The target is bacterial uL18, a protein of the large ribosomal subunit.

Target sequence: MSRKTQQRARMRKVRHRRVRKSIRGDAARPRLNVFRSLKHIYAQVIDDTAGATLLSLSTNTPEIRSQLESGMDRKAQSRLVGQVLGEKMKAQGVSSVTFDRGGYQYHGRVKALAEGVRECGLEF

The site combines strand residues, including Phe35, Arg36 and Tyr42, with two loops, one bearing Ser37 and Leu38 and the other Gly103 and Tyr104. Arg74 and Arg109 add positive charge from helices.

The starting design is an 82-residue minibinder: QPPRWEAVEAQREDGAILYDEDGEIIPENIPSKGRRFLVDRSRPALVDDDDEPWFAAYDLRSKRRGYLVASFLENGALEVLQ

Co-folded model of the target and the binder:
Amino acid sequence: MSRKTQQRARMRKVRHRRVRKSIRGDAARPRLNVFRSLKHIYAQVIDDTAGATLLSLSTNTPEIRSQLESGMDRKAQSRLVGQVLGEKMKAQGVSSVTFDRGGYQYHGRVKALAEGVRECGLEF
Amino acid sequence: QPPRWEAVEAQREDGAILYDEDGEIIPENIPSKGRRFLVDRSRPALVDDDDEPWFAAYDLRSKRRGYLVASFLENGALEVLQ
């Protein structure tokens, strides 16, 4: 939520949108981008063609924080983010995404989030 | 065991994140290609909940301390300089 992260994301969107073609999403099949910090996992659903973030959710989002229960480990929290995000995607008519791991291994919290999304019936 | 600082350089835009001392993302530490850091790979400073090692790092431009995640060195986002 810092100014530099928002500015960096905006600069990335403007500067790299036309050049970064290896992982791209559109309105019908948006890009599910995942990144994490030590305490949190973040996910964005992005229409690269429109240059728009359709959905954004993290373990730091108030909606998610209100659903966290004592005793949930970080993998369980990540799965919850995936489940809520998957339901939101389906509510907007999205049934398929292109998964972007953000350079992390498909393991741990990243895998747990992806499994939560798949539990909602999303294809990727 | 003394640290062994190595210079590393970002090989692409958005391929790595320098995390702050609390392990959180800060905007000035999202490097562009060519950004250089010192990293101590002699031992992990911590291992996260995904069993991934994190190494102590120092941004040569901003003079900030933080961490780089082992995956960024393994996937070629950061390259050790000779």

Each variant is made from the best design so far, the incumbent, and compared with it. All structures and binding effects here are computed estimates, which only experiments could confirm.

The first variant, P27Y+D49E, ranks lower than the starting design and has no reliable docked position. The binder's loop residue Asp49 forms a salt bridge with target Arg74, whereas Pro27 makes no lasting contact. Glutamate keeps the charge but reaches farther, and losing proline frees the backbone. Either change could be responsible.

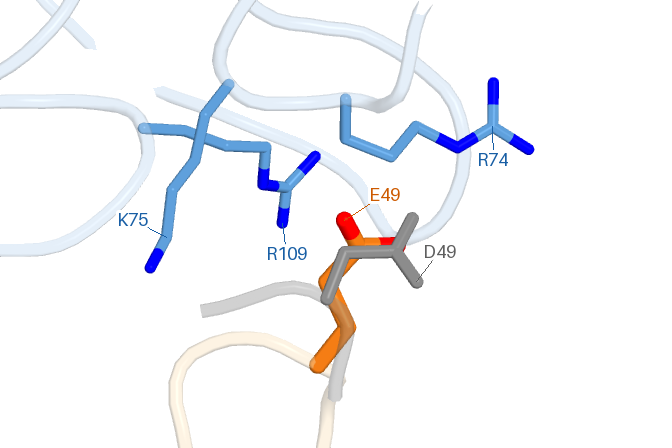
D49E near target Arg74, Lys75 and Arg109, with the old side chain gray, the new one orange and target residues blue. In every panel, a dashed line is a polar contact in that particular model; a bond that most other predictions lack is treated as absent in the text.

With D22N+G23L, computed binding goes down sharply and the placement becomes uncertain. In this binder loop, Asp22 only grazes target Leu38, but Gly23 makes a backbone-to-backbone hydrogen bond with it. Leucine may be unable to adopt the conformation glycine allows, although the lost charge at 22 could also matter.

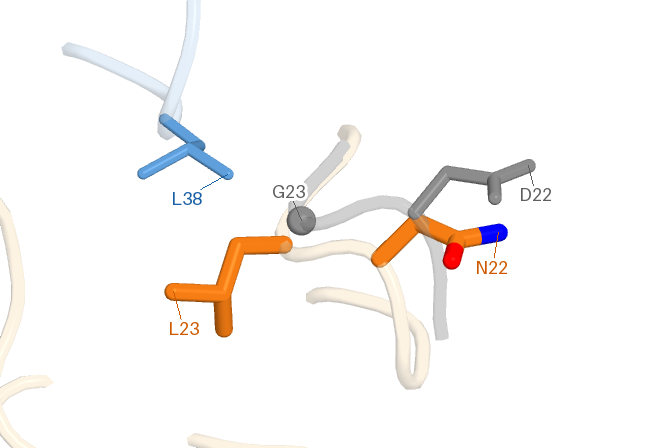
G23L and D22N beside target Leu38.

D48E+D50E is predicted to weaken binding greatly, leaving no well-defined complex. The binder's Asp48, on a strand, pairs with target Arg36. Its loop neighbor Asp50 bridges both Arg36 and Arg109 and hydrogen-bonds to His107 and the Arg109 backbone. Since both charges survive, the extra side-chain length probably misaligns this network at one or both positions.

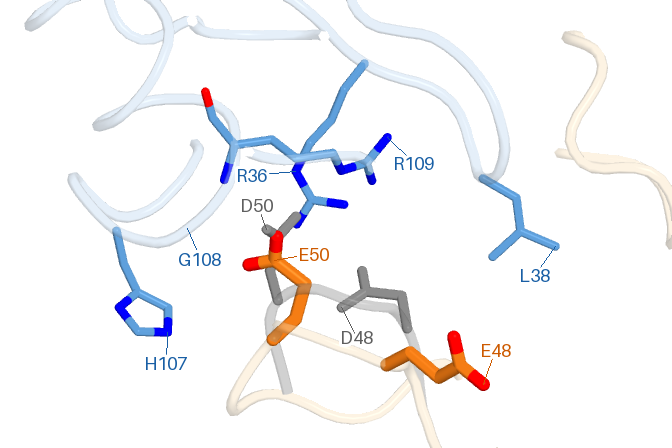
D50E and D48E overlaid on the earlier pose, with target Arg36, His107 and Arg109.

For E24M, the predicted effect is strongly negative, with no dependable pose. Glu24, in a binder loop, hydrogen-bonds to target Ser37. Methionine is uncharged and a poor hydrogen-bond partner, which suggests that the carboxylate helps position this loop.

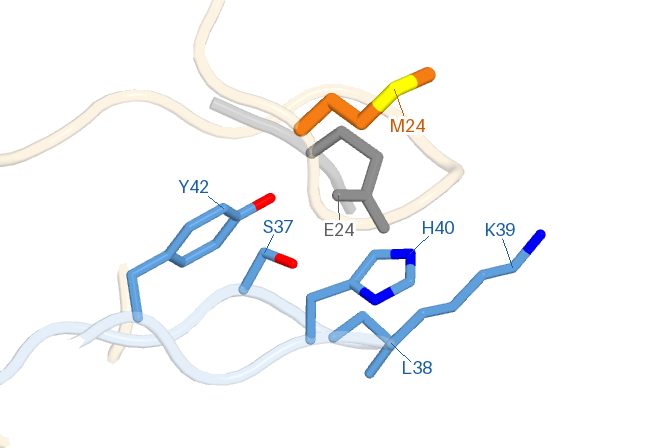
E24M overlaid on the earlier pose, near target Ser37 and Tyr42.

S71V leaves computed binding about the same. Ser71, on the binder's helix, lightly brushes target Gly103 and Gln105, while the more hydrophobic valine packs against Gly103 and Tyr104. Elsewhere, binder Glu52 loses its salt bridge to target Arg36, perhaps offsetting the gain. The starting design remains the incumbent.

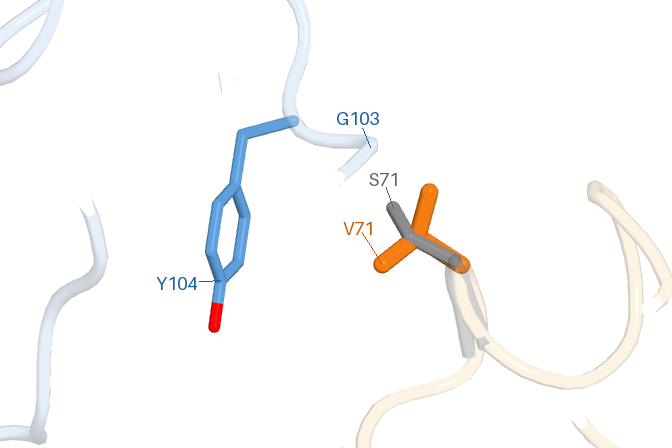
S71V beside target Gly103 and Tyr104, with the old binder overlaid on the new pose.

I25P+E52D ranks higher and becomes the incumbent. The binder's loop residue Ile25 lies against target Phe35, Ser37 and Tyr42; proline retains only Phe35. On a binder strand, the shorter Asp52 keeps the salt bridge to target Arg36.

The pose also shifts. Binder Arg12 gains a salt bridge with target Asp100, despite approaching the like-charged Arg31, and binder Gly15 forms a backbone hydrogen bond with target Gly103. Binder Trp54 loses contact with target Ser37. A stiffer loop or a shorter salt bridge may favor this new seating, but neither substitution is tested alone.

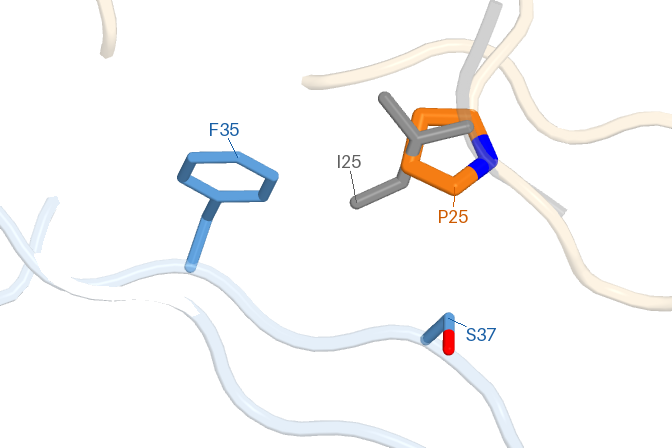
I25P near target Phe35 and Ser37, with the old binder overlaid on the new pose.

With E24R+D49N, the modelled interaction gets much weaker and no clear binding mode emerges. In the incumbent, Glu24 hydrogen-bonds to target Tyr42, and Asp49 pairs with target Arg74. Reversing one charge and neutralizing the other plausibly makes the binder a poorer match for this arginine-rich surface.

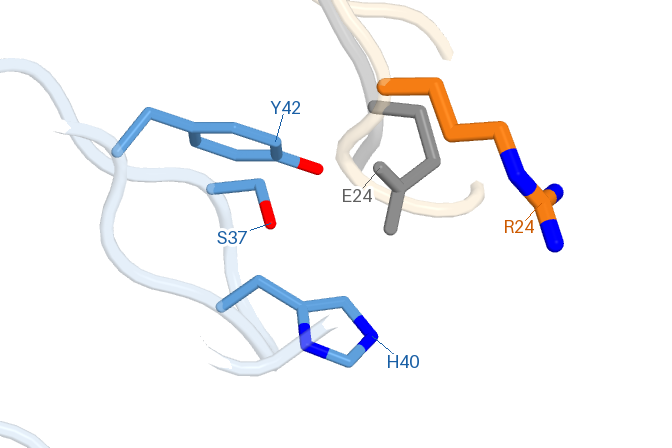
E24R overlaid on the earlier pose, near target Ser37, His40 and Tyr42.

F72Y+L81A ranks far lower, without a trustworthy pose. Phe72, on the binder's helix, rests against target Gly103 and Tyr104, where an added hydroxyl may be hard to accommodate. Leu81, near the binder's end, has no persistent target contact, but shortening it could disturb the binder's own packing.

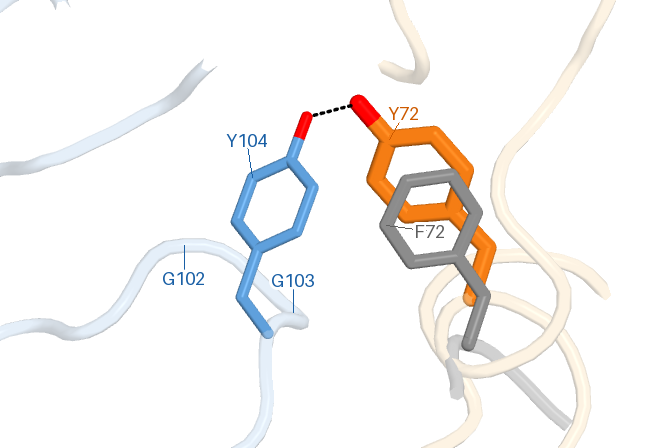
F72Y beside target Gly102, Gly103 and Tyr104.

L73E is predicted to strengthen binding and is carried forward. Neither leucine nor glutamate at this binder helix position touches the target consistently. Nearby, binder Ser71 gains packing against target Gln105, while binder Glu24 loses its hydrogen bond to target Tyr42. These contacts offer no clear explanation for the improvement.

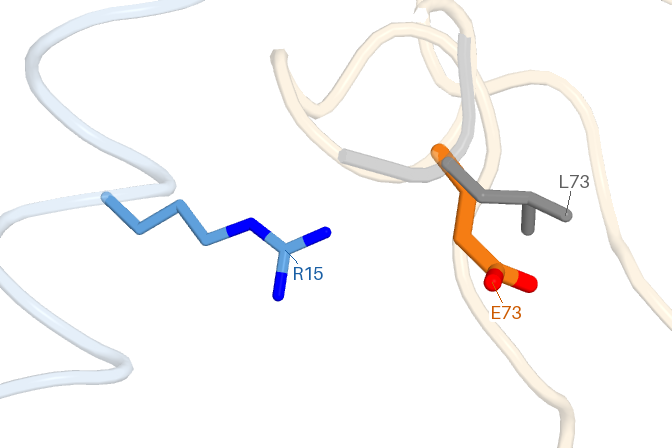
L73E with target Arg15.

With S42D, computed binding goes down steeply and docking becomes unreliable. Ser42 lies in a binder loop with no regular target contact, so the interface does not explain the result. Aspartate may disturb the loop itself; evidently, added negative charge is not favored everywhere.

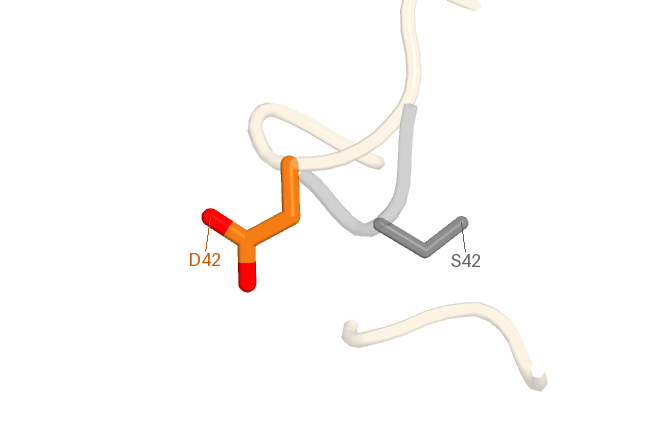
S42D overlaid on the earlier pose, with no target residue close enough to draw.

The predicted effect of D50G is strongly negative, and the complex is no longer well defined. Binder Asp50 packs against target Arg36, Gly108 and Arg109 and forms salt bridges with both arginines. Glycine removes the side chain and loosens the backbone. This single substitution supports the view that Asp50 anchors the acidic loop.

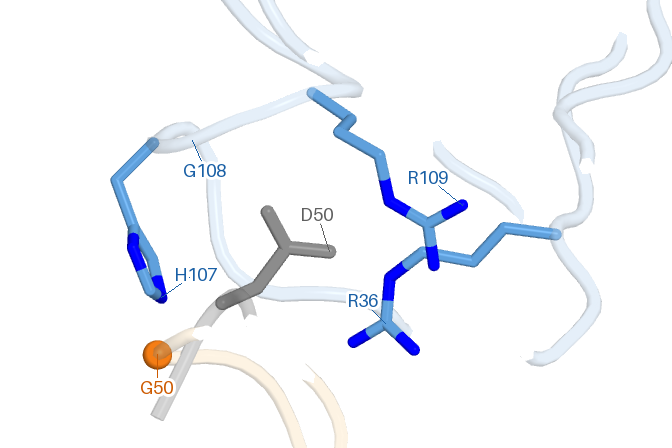
D50G among target Arg36, His107, Gly108 and Arg109.

R12D is predicted to weaken binding severely, with no credible pose remaining. The binder's loop residue Arg12 touches target Val19 and pairs with Asp100, close to Arg31. Aspartate might seem a good partner for Arg31, but it gives up the salt bridge and probably repels Asp100.

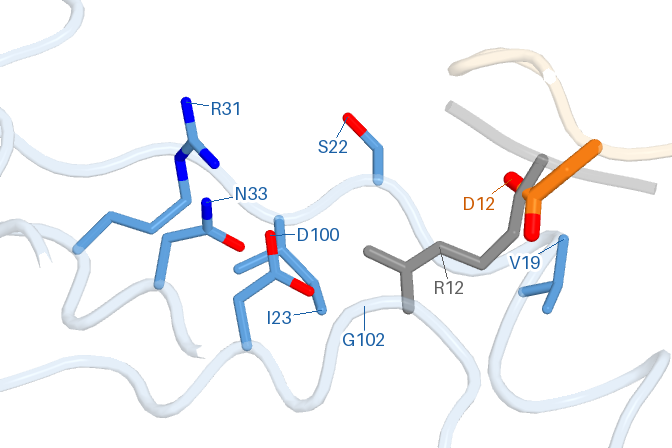
R12D near target Val19, Arg31 and Asp100.

W54Y+S71W ranks much lower and cannot be placed with confidence. Trp54, on a binder strand, covers target Leu38, and tyrosine offers less hydrophobic surface. Binder Ser71 now hydrogen-bonds to the target's Gly103 backbone and sits against Tyr104 and Gln105. Valine was tolerated there in the starting design, but tryptophan may be too bulky. The two effects cannot be separated.

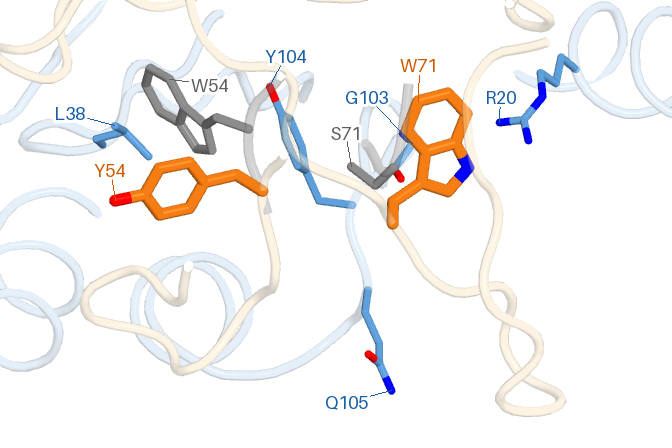
S71W and W54Y with target Leu38, Gly103, Tyr104 and Gln105.

With D51G+E73V, the modelled interaction gets stronger, making this variant the incumbent. Neither binder position, 51 on a strand or 73 on the helix, holds a target contact before or after. Glycine might let the neighboring Asp50 and Asp52 settle better, but that is conjecture. The pair is favored even though it discards the recently adopted Glu73.

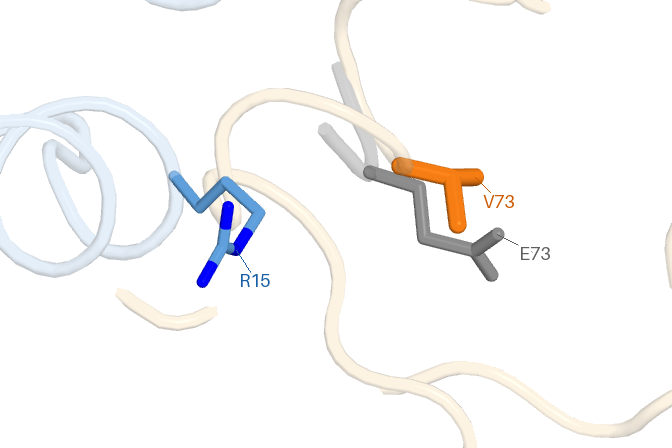
E73V with target Arg15.

For Y19T+F72L, computed binding goes down markedly. The binder's loop residue Tyr19 packs against target Arg36 and Ser37 and hydrogen-bonds to both the Arg36 backbone and Tyr104. The smaller threonine touches only Leu38, while Leu72 preserves the packing of Phe72 against target Gly103 and Tyr104.

The binder shifts and makes some new contacts, but its Gly15 and Gly23 lose their backbone bonds to target Gly103 and Leu38. Loss of the tyrosine is the likelier cause, though it is not isolated.

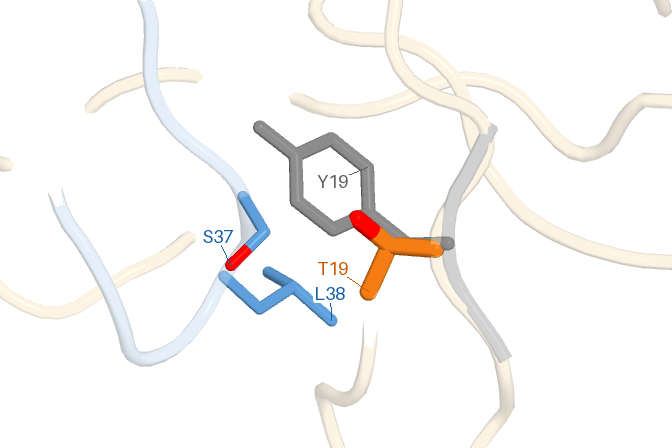
Y19T near target Ser37 and Leu38, with the old binder overlaid on the new pose.

D22E+E24K ranks far below the incumbent. Binder residue 22 trades a glancing contact with target Leu38 for one with Lys39. Glu24 by now only skims target Ser37 and Tyr42, and lysine makes no stable contact. The pose moves, again breaking the backbone bonds of binder Gly15 and Gly23 to target Gly103 and Leu38. A new salt bridge from binder Asp48 to target Arg109 apparently cannot compensate.

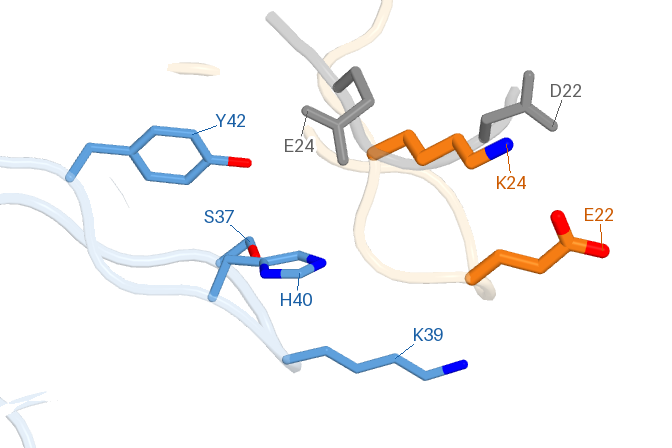
E24K and D22E near target Ser37, Lys39 and Tyr42.

With E24A+E79D, the modelled interaction gets much weaker. Alanine loses the light target contacts of Glu24. On a binder strand, Glu79 reaches target Arg18 in a salt bridge, whereas the shorter aspartate merely brushes His16. The binder shifts and loses the same two backbone bonds. Both this variant and the previous one replace Glu24, suggesting that it supports the pose despite its sparse contacts.

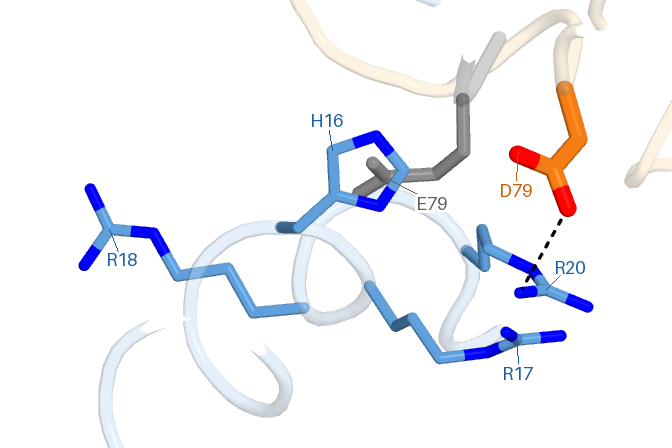
E79D near target His16 and Arg18.

R12E is predicted to weaken binding greatly and yields no convincing pose. Like aspartate, glutamate removes the salt bridge from binder position 12 to target Asp100 and introduces a like charge. Two acids of different length give the same outcome, which points to charge as the likely cause.

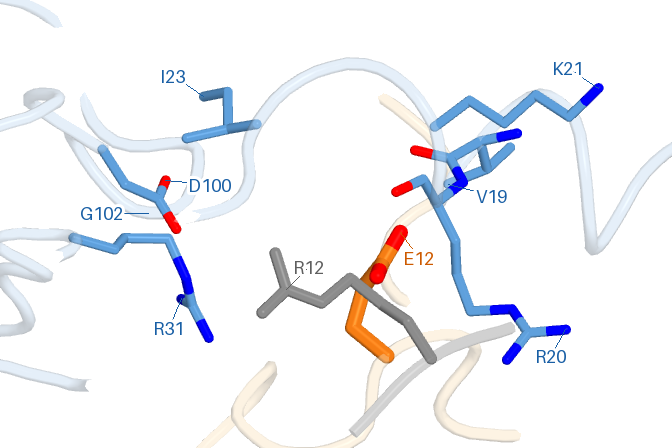
R12E near target Arg31 and Asp100.

The best design overall is the incumbent produced by D51G+E73V. Relative to the start it carries I25P+D51G+E52D+L73V, ranks far higher and has a confidently predicted interface.

Final sequence: QPPRWEAVEAQREDGAILYDEDGEPIPENIPSKGRRFLVDRSRPALVDDDGDPWFAAYDLRSKRRGYLVASFVENGALEVLQ

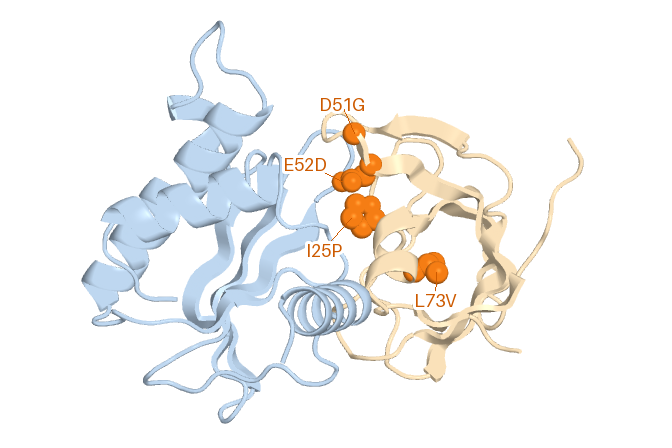
The final complex, with the target pale blue, the binder pale orange and side chains that differ from the start shown as orange spheres.

For this target, the predictions favor a cluster of short acidic side chains facing its arginines. Binder Asp50 bridges Arg36 and Arg109, Asp48 and Asp52 also engage Arg36, and Asp49 meets Arg74. Elsewhere, the favored design uses the longer Glu79 to reach target Arg18, Asp14 to meet Arg31, and a positive Arg12 opposite Asp100.

Around these charges, the models favor aromatic packing: binder Tyr19 across target Arg36 and Ser37, Trp54 on Leu38, and Phe72 on Gly103 and Tyr104. Binder Ile17 covers target Phe35, while the small, polar Ser71 and Asn75 hydrogen-bond to the Gly103 backbone. Binder Gly15 and Gly23 supply backbone bonds to target Gly103 and Leu38, and Glu24 is best retained.

The clearest changes to avoid, each unfavorable alone in the predictions, are an acid at binder position 12 or 42, glycine at 50 and methionine at 24. Paired substitutions also caution against lengthening the aspartates at 48 to 50, shrinking Tyr19 or Trp54, and adding bulk at 23 or 71. Positions without steady target contact, such as 73, can still improve predicted binding and are worth exploring.